Researcher: The target is the Asp23/Gls24 family envelope stress response protein from Mycoplasmopsis gallinacea: MNSITISNNKILTYVVEESALFDAINIAIKQIKYVRLIGEPRLSFDDSKSNLQIYLSIKINTKNEGIDSFDVLKEVVSSVEKACSFLIDQKPINVQVVVLDNN

The starting antibody Fv, numbered sequentially along each chain, is: VH: EVQLLESGGGLVQPGGSLRLSCAASGFLVELRGMNWVRQAPGKGLEWVSSISGRGGYTYYADSLKGRFTISRDNSKNTLYLQMNSLRAEDTAVYYCARQRSTYFDIWGQGTLVTVSS VL: QSVLTQPPSASGTPGQRVTISCTGTSSNINMGDDVSWYQQLPGTAPKLLIYGGNIRASGVPNRFSGSKSGTSASLAISGLRSEDFADYYCGTADLSLLRFVFGGGTRLEIK

Folding the sequences together gives this model.
């Protein structure tokens, strides 16, 4: 899970940006029908913090409404990418999704 | 040294168009979120638009109703705001601002846009 | 429409401490709690003072401090000086709408 590292301004700055990314991701997914985020997002930064990878575990339940689960998944990826791009200075975002229950 | 310099403001009639420029130095605009913020005379700050550094995603205040377009030219290291169908209520000083996360760390001096007959 | 509420004015005398509040709306669409504060001296552009609710920007004196709790934030200025006469704005991101918002601003008078 989250490692706890406490230091001066650099760690404080990192936690603030990570917290905003967590909020952006959670809010973006909550706005999408038929989807629940399971657990918390996991973020992976390279040493330069120039490449952000986002790992999500979701459940998709279309409730027999004829909705294509792949279209829901694409909406998840694009919505998370747009929400995170609102906050991030650099480099591509890579959203990797594990679908736990495919209805 | 990091600096932002707006230009292109002036007097324009209602319904007219104007393009604002924001020349950046000391950093590459393609690598940072860039924003326009305006301030009507005697009023507070109002965020207008943002363009992300990565992927070029754009974001707009609802009050613009699709009349404004944010863009950039990376070869000139310059941010733009295209303003169409201008109205009297668009009269303001327009600032460009460099973004980091949820805040604006560097601001330009502003350029005045006056929309009047 | 303002999502962030600030008092329109505040005042103090040199050497005193003043606090300016910034209150967000309580709703299911939560505004981020990463509040920033900007100083705008008369006739000038805004300048960042505080980000992340309580972190001073580079070059900002330590007599400026920020605090936050839930949907509320405060800017405190201790040891007031005549050069602190300015308008002060709080700002945050609305992560549900992917927009930035500012408070209405607080005019600080030094008497």
């Amino acid at each position: 899970m989250n490692s706890i590292t406490i230091s001066n301004n650099k760690i404080l700055t990192y936690v603030v940006e990570e917290s905003a990314l967590f909020d952006a991701i959670n809010i973006a997914i909550k706005q999408i029908k038929y989807v629940r985020l399971i657990g918390e997002p996991r973020l992976s930064f390279d040493d330069s913090k120039s490449n952000l990878q986002i790992y999500l575990s979701i459940k998709i339940n279309t409730k027999n409404e004829g909705i294509d689960s792949f279209d829901v998944l694409k909406e998840v990826v694009s919505s998370v990418e747009k929400a995170c791009s609102f906050l991030i200075d650099q480099k591509p975002i890579n959203v990797q999704v594990v679908v736990l229950d495919n209805n | 040294e990091v600096q932002l310099l707006e230009s292109g403001g002036g007097l324009v009639q209602p319904g007219g168009s104007l393009r604002l420029s924001c020349a950046a130095s000391g950093f590459l605009v393609e690598l940072r979120g860039m924003n326009w913020v305006r301030q009507a005379p005697g009023k507070g700050l109002e965020w207008v638009s943002s363009i992300s550094g990565r992927g070029g995603y754009t974001y707009y205040a609802d009050s613009l109703k699709g009349r404004f377009t944010i863009s950039r030219d990376n070869s000139k290291n310059t941010l733009y705001l295209q303003m169409n169908s201008l109205r009297a209520e668009d009269t303001a000083v327009y600032y460009c601002a460099r973004q980091r996360s949820t805040y604006f760390d560097i601001w330009g001096q502003g350029t005045l846009v006056t929309v009047s007959s | 429409q303002s999502v962030l509420t600030q008092p329109p004015s505040a005042s103090g005398t040199p050497g005193q401490r003043v606090t300016i509040s910034c209150t967000g709306t309580s709703s299911n669409i939560n505004m981020g709690d990463d509040v920033s504060w900007y100083q705008q001296l008369p006739g000038t552009a805004p300048k960042l003072l505080i980000y992340g609710g309580n972190i001073r920007a580079s070059g900002v004196p330590n007599r400026f401090s920020g605090s936050k709790s839930g949907t509320s934030a405060s800017l405190a200025i201790s040891g007031l000086r005549s050069e602190d006469f300015a308008d002060y704005y709080c700002g945050t991101a609305d992560l549900s709408l992917l927009r930035f918002v500012f408070g209405g601003g607080t005019r600080l008078e030094i008497k």

Modeller: Every structure and binding outcome here is computed, not measured.

Researcher: What comes of heavy arginine 32 to histidine, arginine 54 to glutamate, tyrosine 57 to tryptophan and glutamine 99 to tyrosine?

Modeller: In that order, the originals contact target Asp89, Gln90/Lys91, Lys82/Ser85 and the Phe86 backbone. Predicted affinity falls. Heavy Trp57 covers more helix and heavy Glu54 meets target Lys91 and Pro92, but losing the Asp89 salt bridge and Phe86 contacts probably outweighs this.

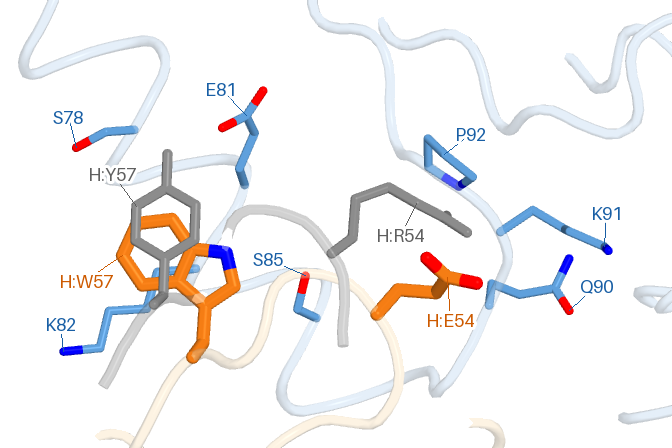
Heavy tyrosine 57 to tryptophan and arginine 54 to glutamate near target Lys82 and Lys91, with old side chains gray, new orange and target blue. The close-ups each come from a single predicted structure, whose polar contacts are dashed; the discussion ignores those that don't recur across predictions.

Researcher: And light phenylalanine 100 to valine?

Modeller: The ring rests against target Phe86. Predicted affinity holds steady. Valine hardly reaches Phe86, so this contact seems dispensable. Ties leave the baseline unchanged.

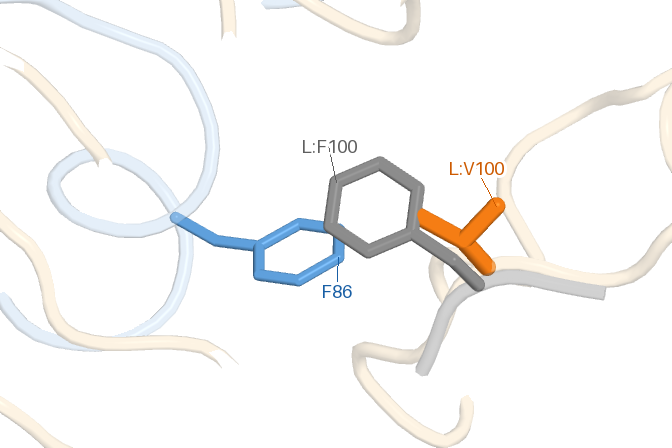
Light phenylalanine 100 to valine, beside target Phe86.

Researcher: Heavy threonine 58 to tyrosine with threonine 102 to glutamine?

Modeller: They graze target Lys82 and Leu87, respectively. The mutant scores about the same. Heavy Gln102 packs against Leu87 while heavy Ser52 loses target Ser85, possibly an even trade.

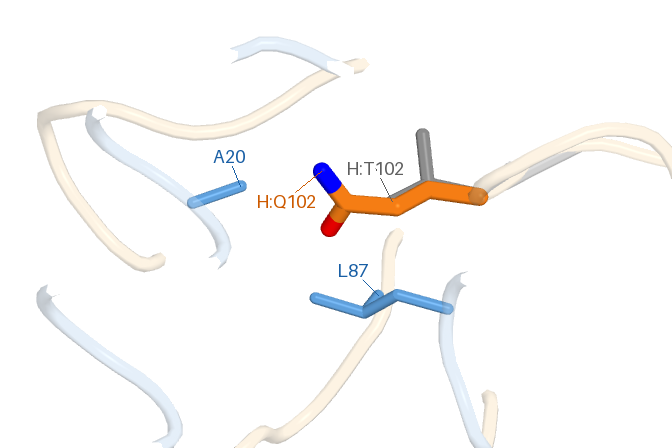
Heavy threonine 102 to glutamine near target Ala20 and Leu87, with the old binder overlaid on the new pose.

Researcher: What about heavy leucine 31 to glutamate, tyrosine 59 to isoleucine and arginine 100 to phenylalanine, plus light arginine 99 to phenylalanine?

Modeller: Heavy Tyr59 packs against target Lys82 and Phe86 and hydrogen-bonds to their backbones, while heavy Arg100 pairs with target Glu17. The others make little contact. Predicted affinity falls sharply. No reliable pose emerges, perhaps because that ring and salt bridge disappear together.

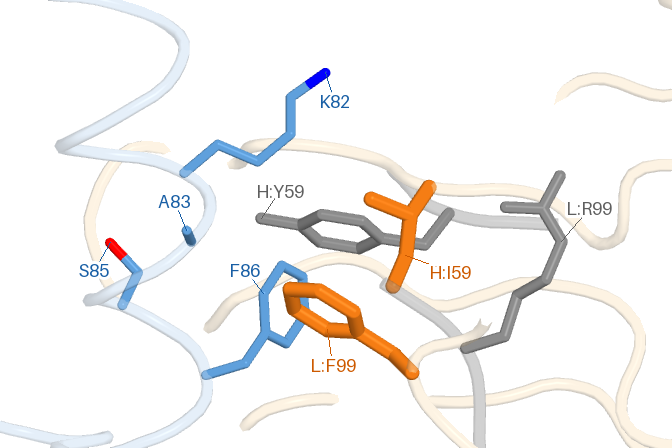
Heavy tyrosine 59 to isoleucine and light arginine 99 to phenylalanine, with target Lys82 and Phe86.

Researcher: Heavy arginine 32 to lysine and tyrosine 57 to arginine?

Modeller: The arginine pairs with target Asp89, and the tyrosine lies on Lys82 and Ser85. This is predicted to improve binding and becomes the baseline. Heavy Lys32 keeps the salt bridge, and heavy Arg57 still touches Lys82. Light Tyr51 gains a hydrogen bond to target Thr13, and light Leu95 reaches target Ile27. Those distant contacts may contribute, but neither mutation can be credited alone.

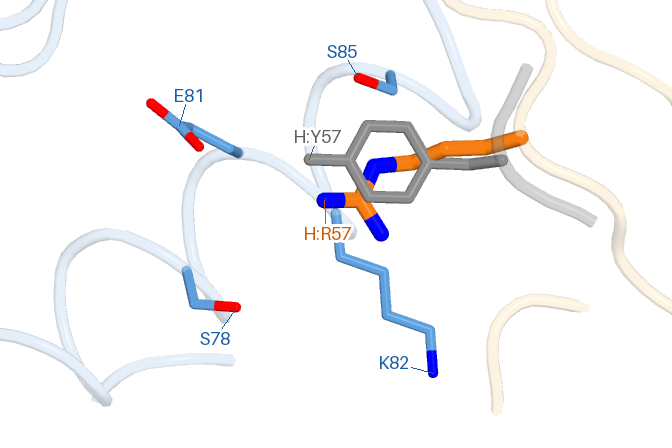
Heavy tyrosine 57 to arginine, near target Lys82 and Ser85.

Researcher: Heavy serine 52 to leucine and glutamine 99 to serine?

Modeller: The serine brushes target Ser85, and the glutamine bonds to the Phe86 backbone. The pair is expected to hurt badly, with no dependable pose. Leucine may crowd the site, and serine may be too short for that bond.

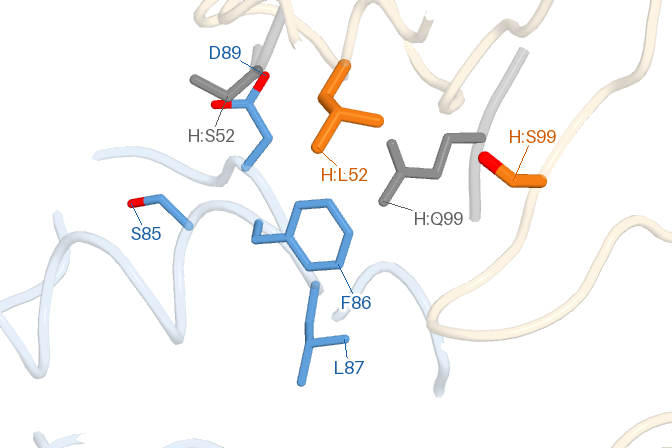
Heavy serine 52 to leucine and glutamine 99 to serine, with target Ser85 and Phe86.

Researcher: How do heavy leucine 31 to tyrosine and tyrosine 59 to tryptophan fare?

Modeller: The leucine skims target Asp89, while the tyrosine holds Lys82 and Phe86. Predicted affinity stays level. Heavy Trp59 covers target Ser85 and Phe86 without the backbone bonds, suggesting aromatic packing can suffice.

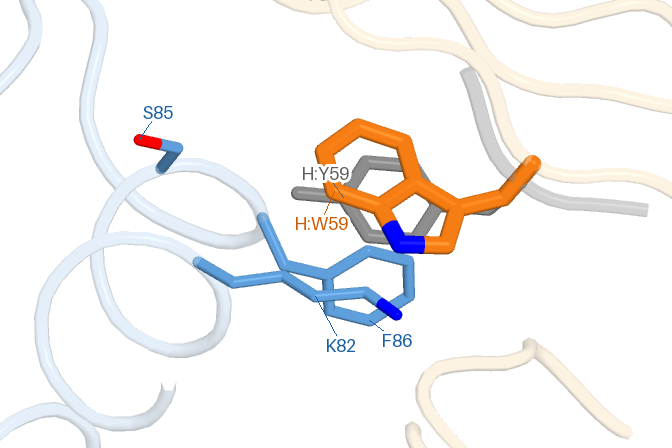
Heavy tyrosine 59 to tryptophan, near target Lys82, Ser85 and Phe86.

Researcher: Light aspartate 34 to tyrosine?

Modeller: Aspartate scarcely meets target Val16 and Ala20. Predicted affinity rises, making this the baseline. Tyrosine lies along target Val16, Ser19, Ala20 and Asp23, hydrogen-bonding to Ser19, Asp23 and the helix backbone. Its ring probably fills unused space, and removing a negative charge near Asp23 may also help.

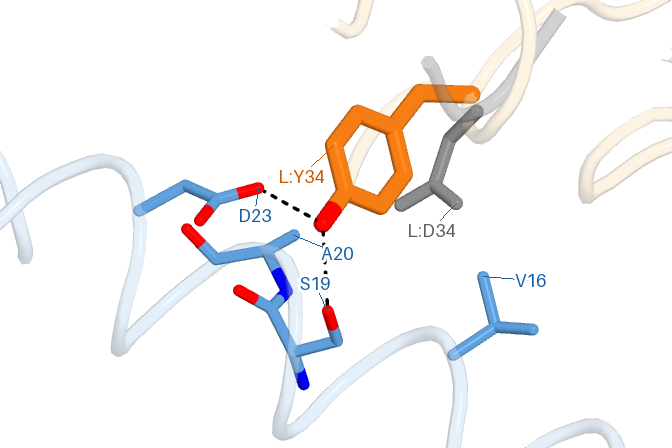
Light aspartate 34 to tyrosine, with target Val16, Ser19, Ala20 and Asp23.

Researcher: Heavy leucine 31 to phenylalanine with light isoleucine 55 to serine?

Modeller: The leucine grazes target Asp89 and Gln90, and the isoleucine sits against Asn9 and Leu12. The mutant is inferior by the score. Heavy Phe31 reaches target Asn8, but light Ser55 makes no lasting contact, and heavy Arg100 loses its salt bridge. Removing the hydrophobic support may loosen this region.

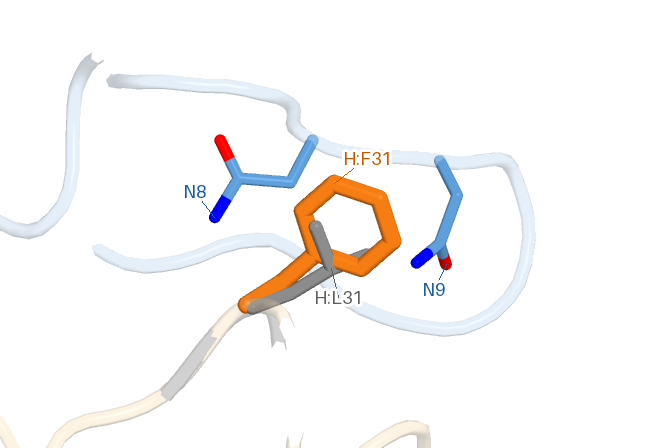
Heavy leucine 31 to phenylalanine near target Asn8 and Asn9, with the old binder overlaid on the new pose.

Researcher: Heavy tyrosine 59 to arginine and light glycine 52 to asparagine?

Modeller: The tyrosine grips target Lys82 and Phe86, while the glycine just reaches Val16. This is predicted to impair binding greatly. Heavy Arg59 retains only Phe86 packing, light Asn52 bonds to target Asp23, and the antibody shifts. Replacing a ring with a positive charge near Lys82 may be responsible.

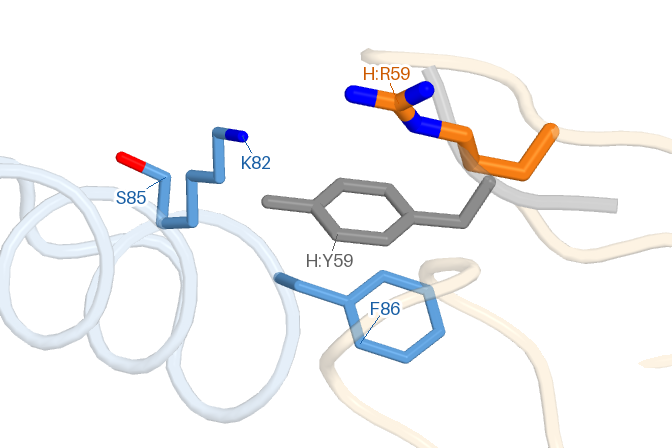
Heavy tyrosine 59 to arginine, near target Lys82 and Phe86.

Researcher: What of heavy glycine 33 to alanine, serine 52 to arginine, arginine 100 to glycine and serine 101 to glycine?

Modeller: The first two brush target Asp89 and Ser85, and the others engage Glu17. Predicted affinity falls. Heavy Ala33 and Arg52 bond to Asp89, but the pose moves, both new glycines miss Glu17, and light Tyr34 loses contacts. The gains apparently cannot offset the losses.

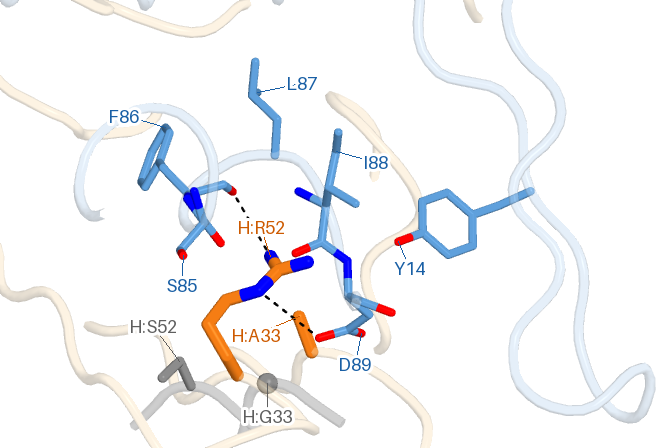
Heavy serine 52 to arginine and glycine 33 to alanine, near target Ser85 and Asp89.

Researcher: Heavy glycine 55 to serine, with light isoleucine 29 to valine, valine 35 to alanine and tyrosine 51 to isoleucine?

Modeller: Only light Tyr51, in the framework, has a steady contact, with target Thr13. The mutant is superior by the score and becomes the baseline. That contact goes, but heavy Ser55 hydrogen-bonds to target Ser85, heavy Arg54 regains target Lys91, and light Leu95 meets target Ala20. The new bond plausibly helps, though its effect is not isolated.

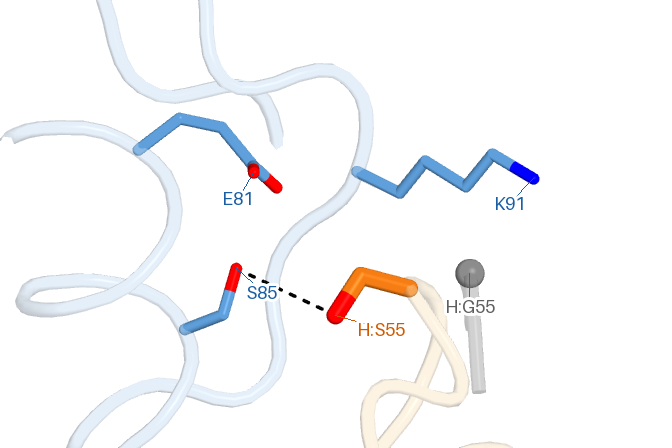
Heavy glycine 55 to serine, near target Glu81, Ser85 and Lys91.

Researcher: Heavy arginine 100 to tyrosine and light leucine 95 to alanine?

Modeller: The arginine pairs with target Glu17, and the leucine nestles among Ala20, Asp23, Ala24 and Leu87. Predicted affinity falls steeply. Tyrosine touches target Thr13 and hydrogen-bonds to Glu17, while alanine keeps only Ala24. Lost charge pairing and hydrophobic packing could both contribute.

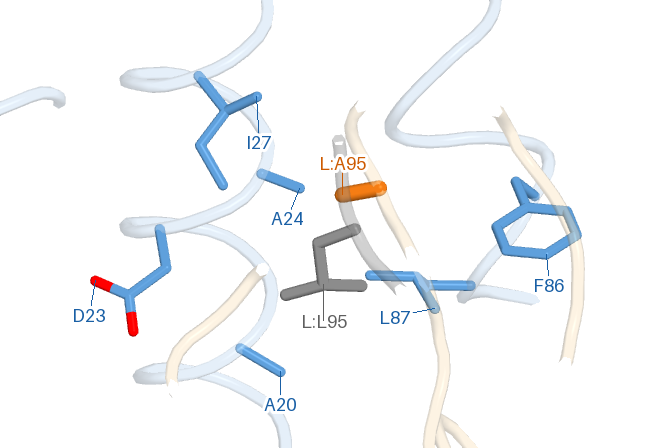
Light leucine 95 to alanine, among target Ala20, Asp23, Ala24 and Leu87.

Researcher: Heavy arginine 57 to lysine and tyrosine 103 to lysine?

Modeller: The arginine lies on target Lys82 and Ser85, and the tyrosine hydrogen-bonds to Glu17. These mutations are expected to hurt. Heavy Lys57 keeps the packing and heavy Lys103 forms a salt bridge with Glu17, so local contacts don't explain it. Light Tyr34 losing target Val16 may matter.

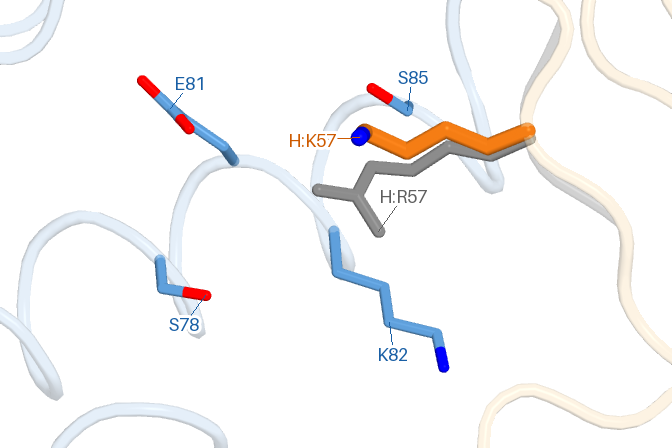
Heavy arginine 57 to lysine, near target Lys82 and Ser85.

Researcher: And heavy arginine 57 to tyrosine, the starting residue?

Modeller: The arginine again rests on target Lys82 and Ser85. Predicted affinity is essentially unchanged. Tyrosine covers the same residues, so positive charge seems unnecessary here.

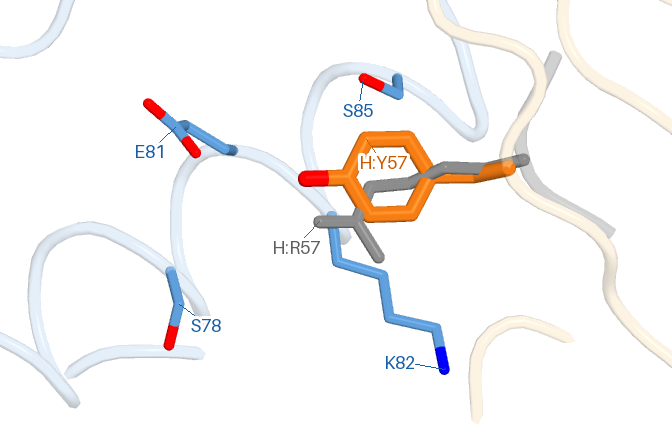
Heavy arginine 57 to tyrosine, near target Lys82 and Ser85.

Researcher: Light arginine 99 to glycine?

Modeller: The arginine only skims target Phe86. The mutant scores level with the baseline. Glycine is similarly peripheral, suggesting this side chain contributes little.

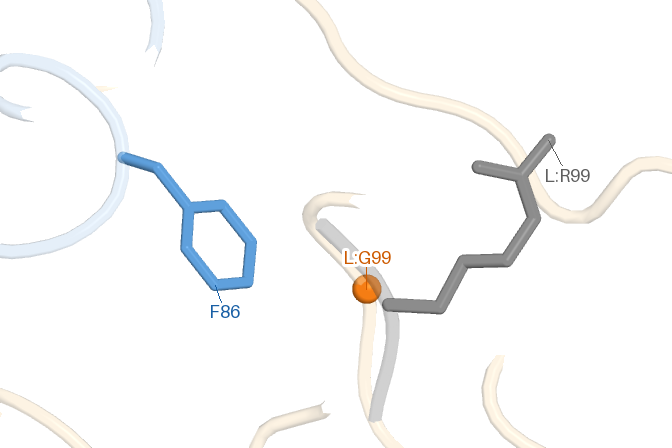
Light arginine 99 to glycine, beside target Phe86.

Researcher: Which design is best overall?

Modeller: The one carrying heavy Lys32, Ser55 and Arg57 with light Val29, Tyr34, Ala35 and Ile51. Its modelled interface is confident, and it is far superior to the start by the score: VH: EVQLLESGGGLVQPGGSLRLSCAASGFLVELKGMNWVRQAPGKGLEWVSSISGRSGRTYYADSLKGRFTISRDNSKNTLYLQMNSLRAEDTAVYYCARQRSTYFDIWGQGTLVTVSS VL: QSVLTQPPSASGTPGQRVTISCTGTSSNVNMGDYASWYQQLPGTAPKLLIIGGNIRASGVPNRFSGSKSGTSASLAISGLRSEDFADYYCGTADLSLLRFVFGGGTRLEIK

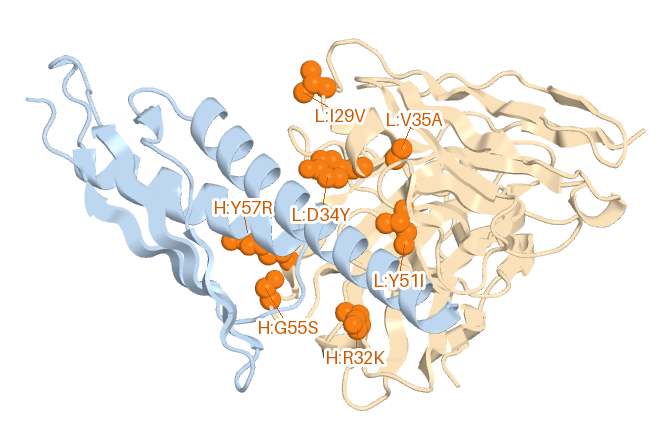
The final complex, with target pale blue, binder pale orange and mutated side chains as orange spheres.

Researcher: What does this target want from a binder?

Modeller: The predictions favor covering the target helix around Ala20 with a hydrogen-bonding aromatic at light 34, the clearest single gain, and a sizeable aliphatic at light 95. They also favor hydrophobic light Ile55 against target Leu12, and positive side chains at heavy 100 and 32, facing target Glu17 and Asp89 respectively.

Around target Ser85 and Phe86, they favor an aromatic at heavy 59, glutamine at heavy 99, and small polar residues at heavy 52 and 55. Heavy 57 and light 99 and 100 tolerate some change.

They disfavor bulk at heavy 52, losing the ring at heavy 59 or the charge at heavy 100, and shrinking light 55 or 95, although these warnings all come from combined mutations.